The starting design is a 119-residue nanobody that lies across the strands and neighbouring loops of a secreted protein from Pseudomonadota. All structures and binding effects described here are computed predictions, not laboratory observations.

Target sequence: MRYCFVLLFAATPALAEPPVVEAVQAAQSGSGWRFDVTVSHPDTGWEHYADGWQVETETGDVLGTRLLAHPHETEQPFTRSLSGMSIPEGITTVYIRTKCLVDGWSRETVQYSLK

Starting nanobody sequence: QVQLVESGGGVVQPGRSLRLSCAASGFTFSDAVMGWYRQAPGKQRELVAYIYIGSGETRYADSVKGRFTISRDNSKNTMYLQMNSLKPEDTAVYYCAREDASPYSELYWGQGTQVTVSS

The two are predicted to dock like this:
Amino acid sequence: MRYCFVLLFAATPALAEPPVVEAVQAAQSGSGWRFDVTVSHPDTGWEHYADGWQVETETGDVLGTRLLAHPHETEQPFTRSLSGMSIPEGITTVYIRTKCLVDGWSRETVQYSLK
Amino acid sequence: QVQLVESGGGVVQPGRSLRLSCAASGFTFSDAVMGWYRQAPGKQRELVAYIYIGSGETRYADSVKGRFTISRDNSKNTMYLQMNSLKPEDTAVYYCAREDASPYSELYWGQGTQVTVSS
Repeated sequence: MRYCFVLLFAATPALAEPPVVEAVQAAQSGSGWRFDVTVSHPDTGWEHYADGWQVETETGDVLGTRLLAHPHETEQPFTRSLSGMSIPEGITTVYIRTKCLVDGWSRETVQYSLK
Repeated sequence: QVQLVESGGGVVQPGRSLRLSCAASGFTFSDAVMGWYRQAPGKQRELVAYIYIGSGETRYADSVKGRFTISRDNSKNTMYLQMNSLKPEDTAVYYCAREDASPYSELYWGQGTQVTVSS
């Protein structure tokens, strides 16, 4: 008899899809940068939902994080904003990373030019 | 215009209780989705508890389920967090938060109240 301890396979969700960035808009004012980020994700409730996004430099330094406070089972896609971000002078490109409660931070980012 | 003022924090021993209050003004309180977040030193701010519009559905982080209870009193424009069976891991600054359901909304935060659980 082979002892197969692969009982771990029974709960592995194939639904590990990062929230998709549908749109990014950014504007600078005297108080810093504002980002409006539109995401979509197959939220199913408090056990599985998009719970954040963040703006990063090319080297992965976090410039700002926007927590997404609750599931959006029917409002998809949806847009949330973060204001007052400081972006170091000389940075012309930033990267948006998304988070799912279950899977954590996405491996991939979406590039955005500040122009 | 929007104001959120937390109170009720303090230093307590493990196993004790605290009740936090969040006094709100500058918006229609019964139309807001409200929550409690916390931030320990060196960590990101995390959701603790959330309460939907009116006397609506409540949600809790797994780490506080069964110990913490969120509630709101719309007649007093006040949200509460009853924290029982406090643990050292609950040590953090606790923030009241408000968000409406409109697109492009931002989270509005209070100034925070410190909770320290230590023997």

Residues are numbered sequentially along each chain, without an antibody scheme. In the binder's CDR3, Y104 and S105 pair through backbone hydrogen bonds with target T79 and S81. Binder E99 forms salt bridges with target R66 and R80, and binder E106 with target R34. Binder L47, Y50, Y52 and R59 gather around target W46, both tyrosines also reaching H70, while binder Y37 rests on target L67. Each round alters the best design so far, called the reference.

Round 1 introduces V33Y+S102R, and the design ranks better. In CDR1, V33 has no lasting contact, whereas the longer tyrosine lies against target H70. Position 102 in CDR3 only grazes target R80, as serine or as arginine. The new aromatic contact is a plausible source of the gain, although the two effects cannot be separated. Both substitutions enter the reference.

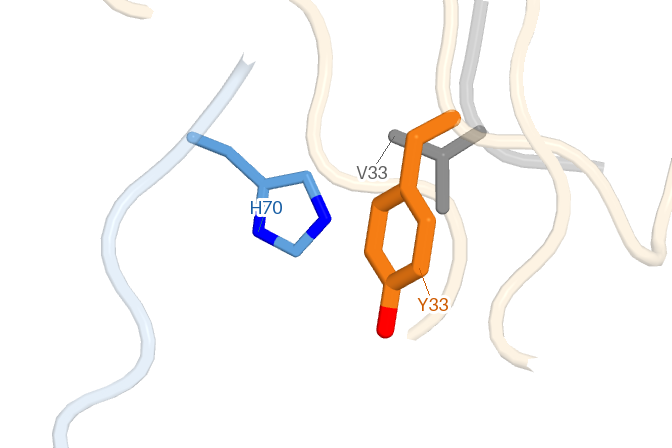
V33Y beside target H70, with the old side chain in gray, the new one in orange and target residues in blue. Here and below, any dashes link polar atoms that lie close in one sampled model; the text follows the consensus of the predictions, so the two can differ.

In round 2, E99W+Y104W ranks far worse and is discarded. In the reference, binder E99 pairs with target R66 and R80, and binder Y104 covers target D36 and T79. The variant cannot be placed reliably on the target, so its contacts are unknown. Lost charge pairing and the bulk of two indoles in CDR3 are both possible causes.

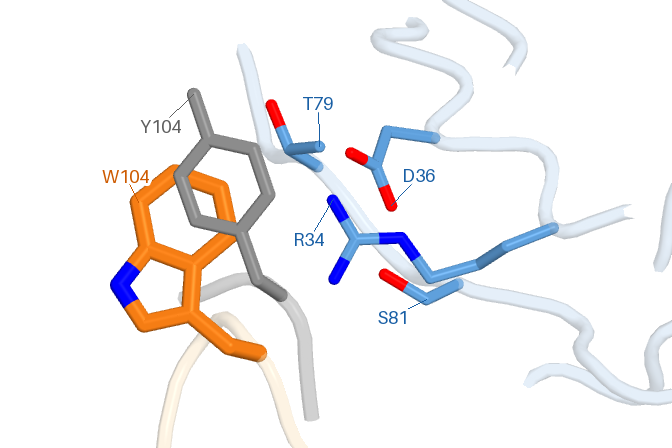
Y104W with target R34, D36, T79 and S81.

Round 3 tries Y52F+Y104G, which ranks worse and leaves the reference unchanged. Glycine keeps the backbone hydrogen bonds to target R34, T79 and S81, but has no side chain to lay over D36 and T79. In CDR2, F52 loses the tyrosine's contact with target W46, and a hydrogen bond from binder S105 to target R80 also disappears. Either substitution could contribute to the decline.

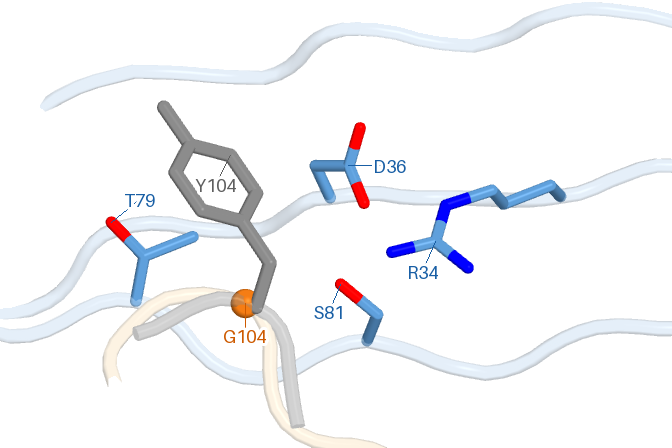
Y104G near target R34, D36, T79 and S81.

With Y50P in round 4, the design ranks better. This CDR2 tyrosine spans target W46, A69 and H70, while proline touches only W46. Other residues now engage: binder E57 lies against target W46 and hydrogen-bonds to it, and binder E99 meets target A69. Removing the large ring may let the surrounding surfaces settle together. P50 is carried forward.

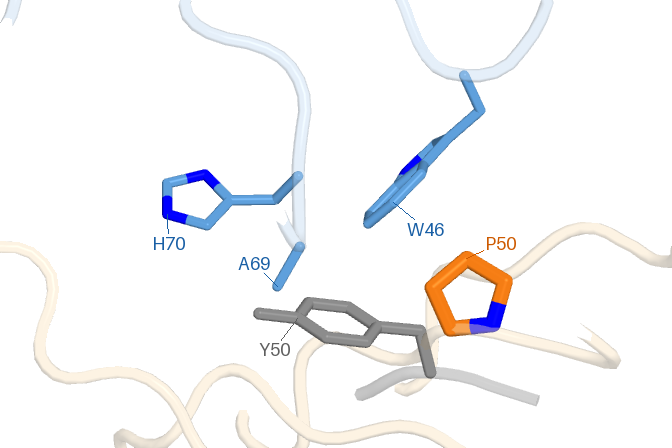
Y50P with target W46, A69 and H70.

A101V+Y104A, in round 5, ranks worse and is not kept. Binder A101 makes a backbone hydrogen bond to target R80, which the valine merely brushes. A104 preserves the backbone bonds of Y104 but gives up its packing against target D36 and T79. Binder E99 also leaves target A69, and binder R102 loses a backbone bond to R80. The missing ring is a reasonable suspect, though it is not the only change.

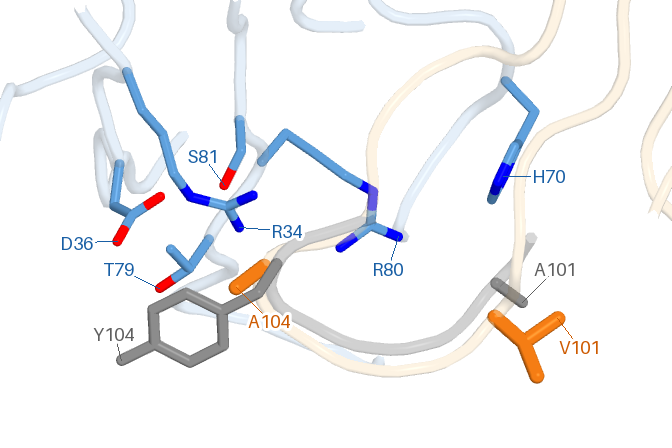
A101V+Y104A among target R34, D36, H70, T79, R80 and S81.

Round 6 makes P50Y+Y52F, and the result ranks worse. The restored tyrosine again spans target W46, A69 and H70, and F52 gains a contact with W46. However, binder E57, E99 and E106 no longer rest against target W46, A69 and L82, respectively. This partly reverses round 4, suggesting that a residue can add contacts of its own at its neighbours' expense. The reference stands.

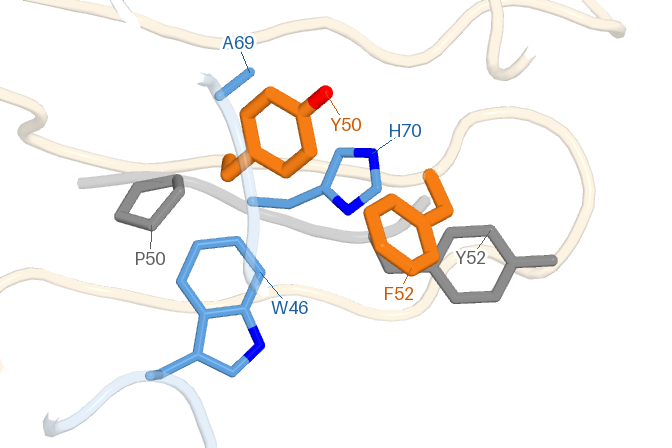
P50Y+Y52F beside target W46, A69 and H70.

In round 7, Y104V alone ranks far worse and is dropped. Valine still touches target T79, but loses D36 and the backbone hydrogen bonds to R34, T79 and S81. Binder R102 also loses its bond to target R80, and binder E106 its contacts with target L82 and the S83 backbone. Branching close to the main chain may keep this stretch of CDR3 from aligning with the target strand.

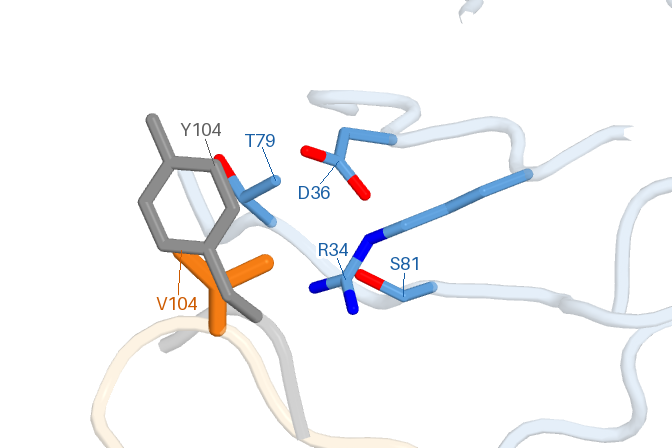
Y104V with target R34, D36, T79 and S81.

Round 8 tests Y104Q, which ranks worse, so tyrosine stays. Glutamine retains the backbone bonds and the contact with target T79, but does not cover D36. Binder R102 loses its bond to target R80, and binder E106 its packing against target L82 and S83. A flexible amide appears to be an incomplete replacement for the broad, flat ring.

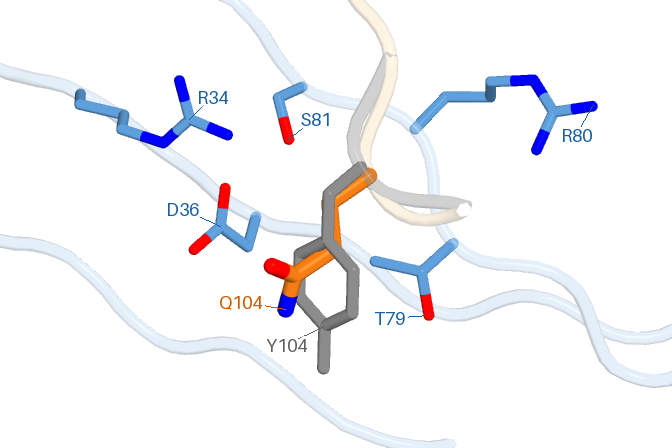
Y104Q near target R34, D36, T79, R80 and S81.

Y52F by itself, in round 9, ranks about the same and is not adopted. Y52 has no persistent contact in this reference, whereas phenylalanine meets target W46 and H70. That gain seems to be offset as binder E57 and E99 lose their packing against target W46 and A69, and binder R102 its bond to target R80. The result points to P50Y as the main liability in round 6.

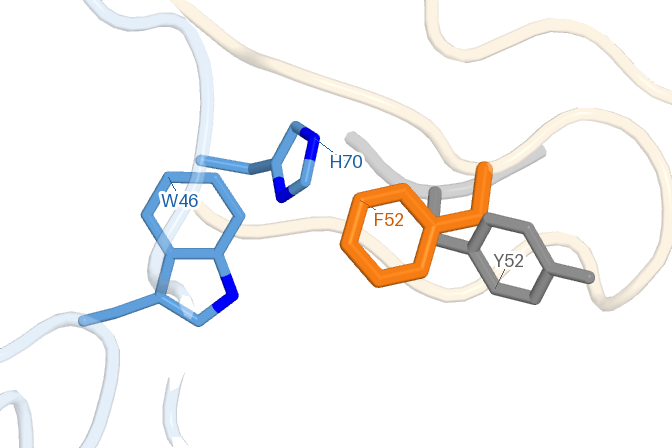
Y52F beside target W46 and H70.

Round 10 combines P50F+E99W; the variant ranks worse and is set aside. F50, like proline, touches only target W46. W99 lies against target A69 and hydrogen-bonds to H70, but a neutral indole cannot replace the salt bridges to R66 and R80. Binder Y33 also parts from target H70, and binder E57 from target W46. Both lost charge and added bulk may be responsible.

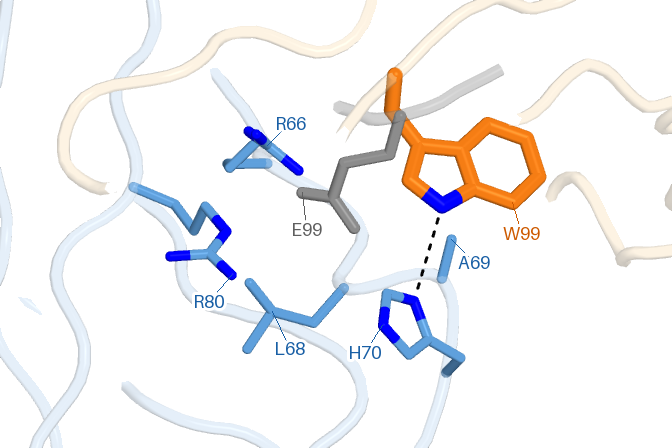
E99W among target R66, L68, A69, H70 and R80.

In round 11, Y52F+A101I ranks better. Neither ring at position 52 holds a stable contact here. Isoleucine only skims target E75 and R80, without alanine's backbone bond to R80, while binder E57 leaves target W46 and binder E106 leaves target L82. Since Y52F alone makes little difference, A101I or the combination probably supplies the gain, but the contacts do not explain it. Both substitutions join the reference.

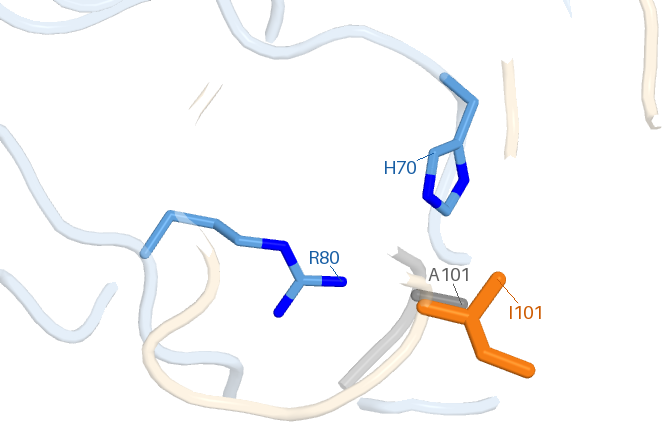
A101I with target H70 and R80.

Y33T+R102Y, tried in round 12, ranks far worse and goes no further. Binder Y33 by now rests against both target W46 and H70, whereas binder R102 has only a glancing contact with target R80. No dependable placement emerges for the variant. Threonine is probably too short to reach both rings, although an effect of Y102 on CDR3 cannot be excluded.

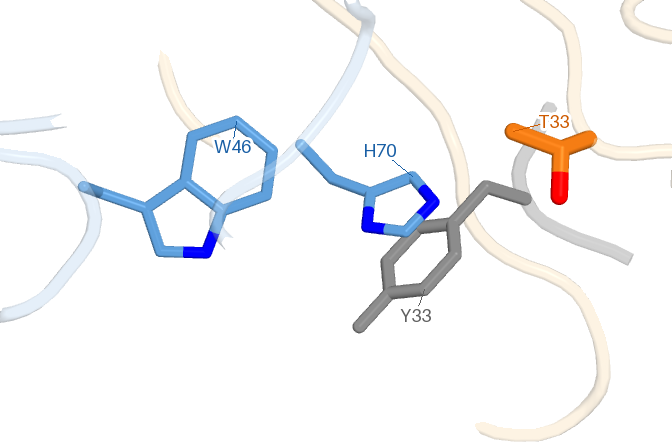
Y33T beside target W46 and H70.

Round 13 brings Y104Q+S105G, which ranks far worse and is rejected. Both positions keep their backbone hydrogen bonds, including those from binder 105 to target R66 and S81. Q104 no longer covers target D36, and binder E106 loses its bond to the backbone of target S83. The drop exceeds that for Y104Q alone, hinting that glycine loosens the loop, though the reference has changed since that round.

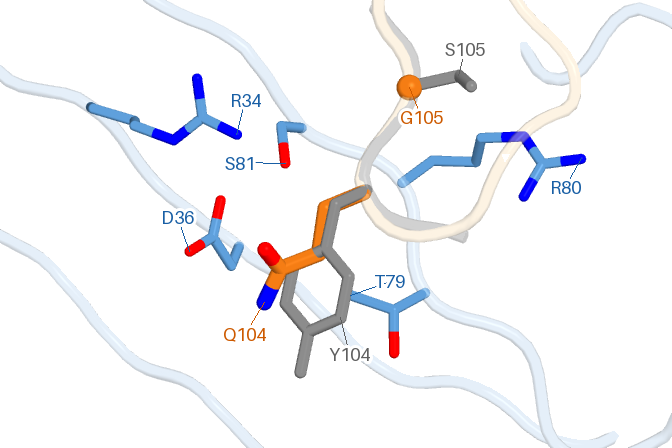
Y104Q+S105G with target R34, D36, T79, R80 and S81.

After R59S+R102P in round 14, the design ranks far worse, and the reference is retained. In CDR2, S59 still touches target W46 but lacks the arginine's salt bridge to E47. P102 loses the light contact with target R80, binder Y104 its backbone bonds to target T79 and S81, and binder E99 its contact with target A69. Proline may distort CDR3, but its effect is not separable from that of the lost charge. New contacts from binder Y33 to target A69 and binder R45 to target L67 do not compensate.

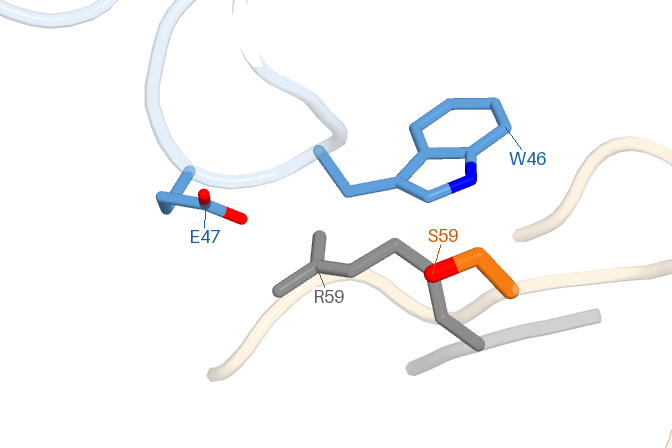
R59S near target W46 and E47.

In round 15, E99D+Y104R ranks worse and is not carried forward. The shorter aspartate contacts target A69 and H70 and keeps the salt bridge to R66, but not to R80. R104 preserves the backbone bonds and packing and adds a salt bridge to target D36, yet places positive charge beside target R34. Binder R59 loses its bridge to target E47, while new contacts form with target W46, R80 and L101. A poorer overall charge match may outweigh these additions.

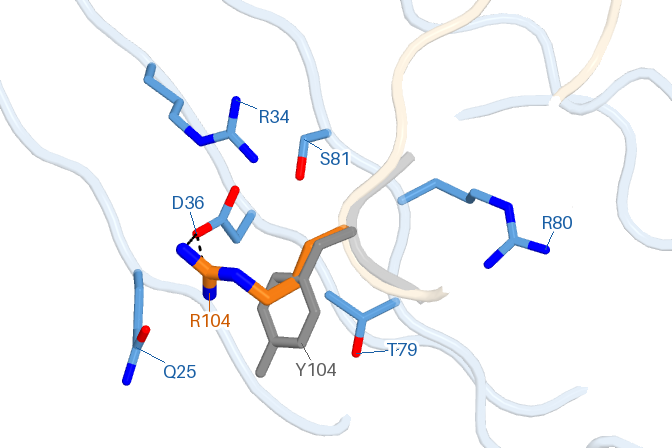
Y104R among target Q25, R34, D36, T79, R80 and S81.

Round 16 examines Y104N, which ranks far worse and is discarded. Asparagine maintains the backbone bonds and touches target T79, but leaves D36 uncovered. Binder E99 loses target A69, and binder E106 its bond to the backbone of target S83. As with glutamine, backbone pairing seems insufficient without the tyrosine side chain, though the contacts do not clearly explain the larger drop.

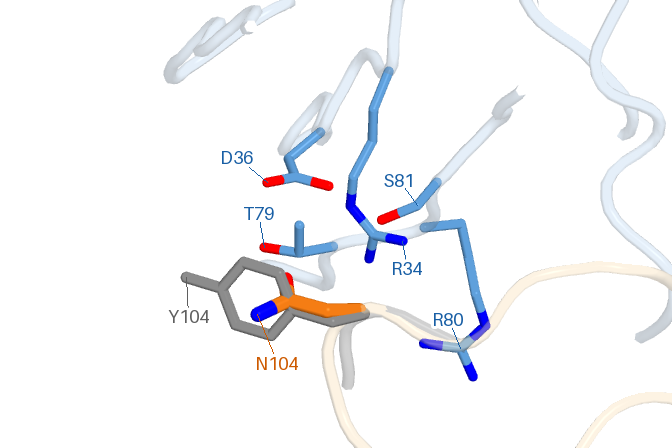
Y104N with target R34, D36, T79, R80 and S81.

The best design overall is the reference from round 11, carrying V33Y+Y50P+Y52F+A101I+S102R. It ranks far better than the start, and its interface is predicted with confidence.

Final nanobody sequence: QVQLVESGGGVVQPGRSLRLSCAASGFTFSDAYMGWYRQAPGKQRELVAPIFIGSGETRYADSVKGRFTISRDNSKNTMYLQMNSLKPEDTAVYYCAREDIRPYSELYWGQGTQVTVSS

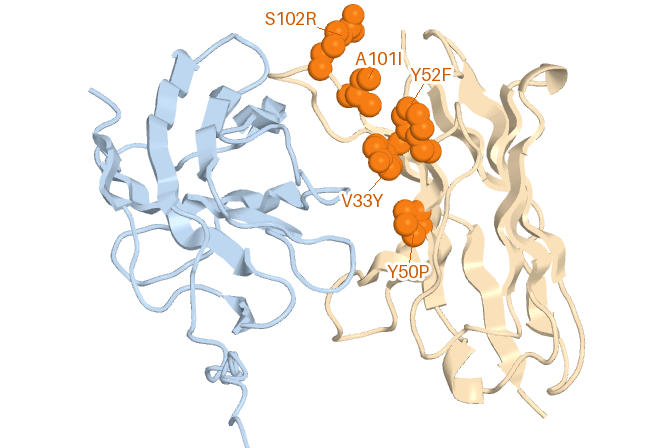
The whole final complex, with the target in pale blue, the binder in pale orange and the side chains that differ from the start as orange spheres.

Against this target, the predictions favor a CDR3 whose backbone pairs with the strand at target T79 and S81, with tyrosine at binder 104 covering target D36 and T79, and serine retained at 105. Glutamates flank this segment: binder E99 reaches both target R66 and R80, and binder E106, never varied, pairs with target R34. Around target W46 and H70, the favored binder has an aromatic ring at 33, a compact proline at 50 and an arginine at 59 facing target E47. Binder Y37, L107 and W109 supply hydrophobic contact with target L67. Binder F52, I101 and R102 belong to the best design but make little direct contact.

The clearest things to avoid are valine or an amide at binder 104 and a return to tyrosine at 50. Evidence from paired substitutions also cautions against removing or shortening the acid at 99, shrinking 33 or 59, and placing proline at 102 or glycine at 105. Predicted binding appears to depend less on how much one side chain touches than on whether its neighbours can keep their own contacts.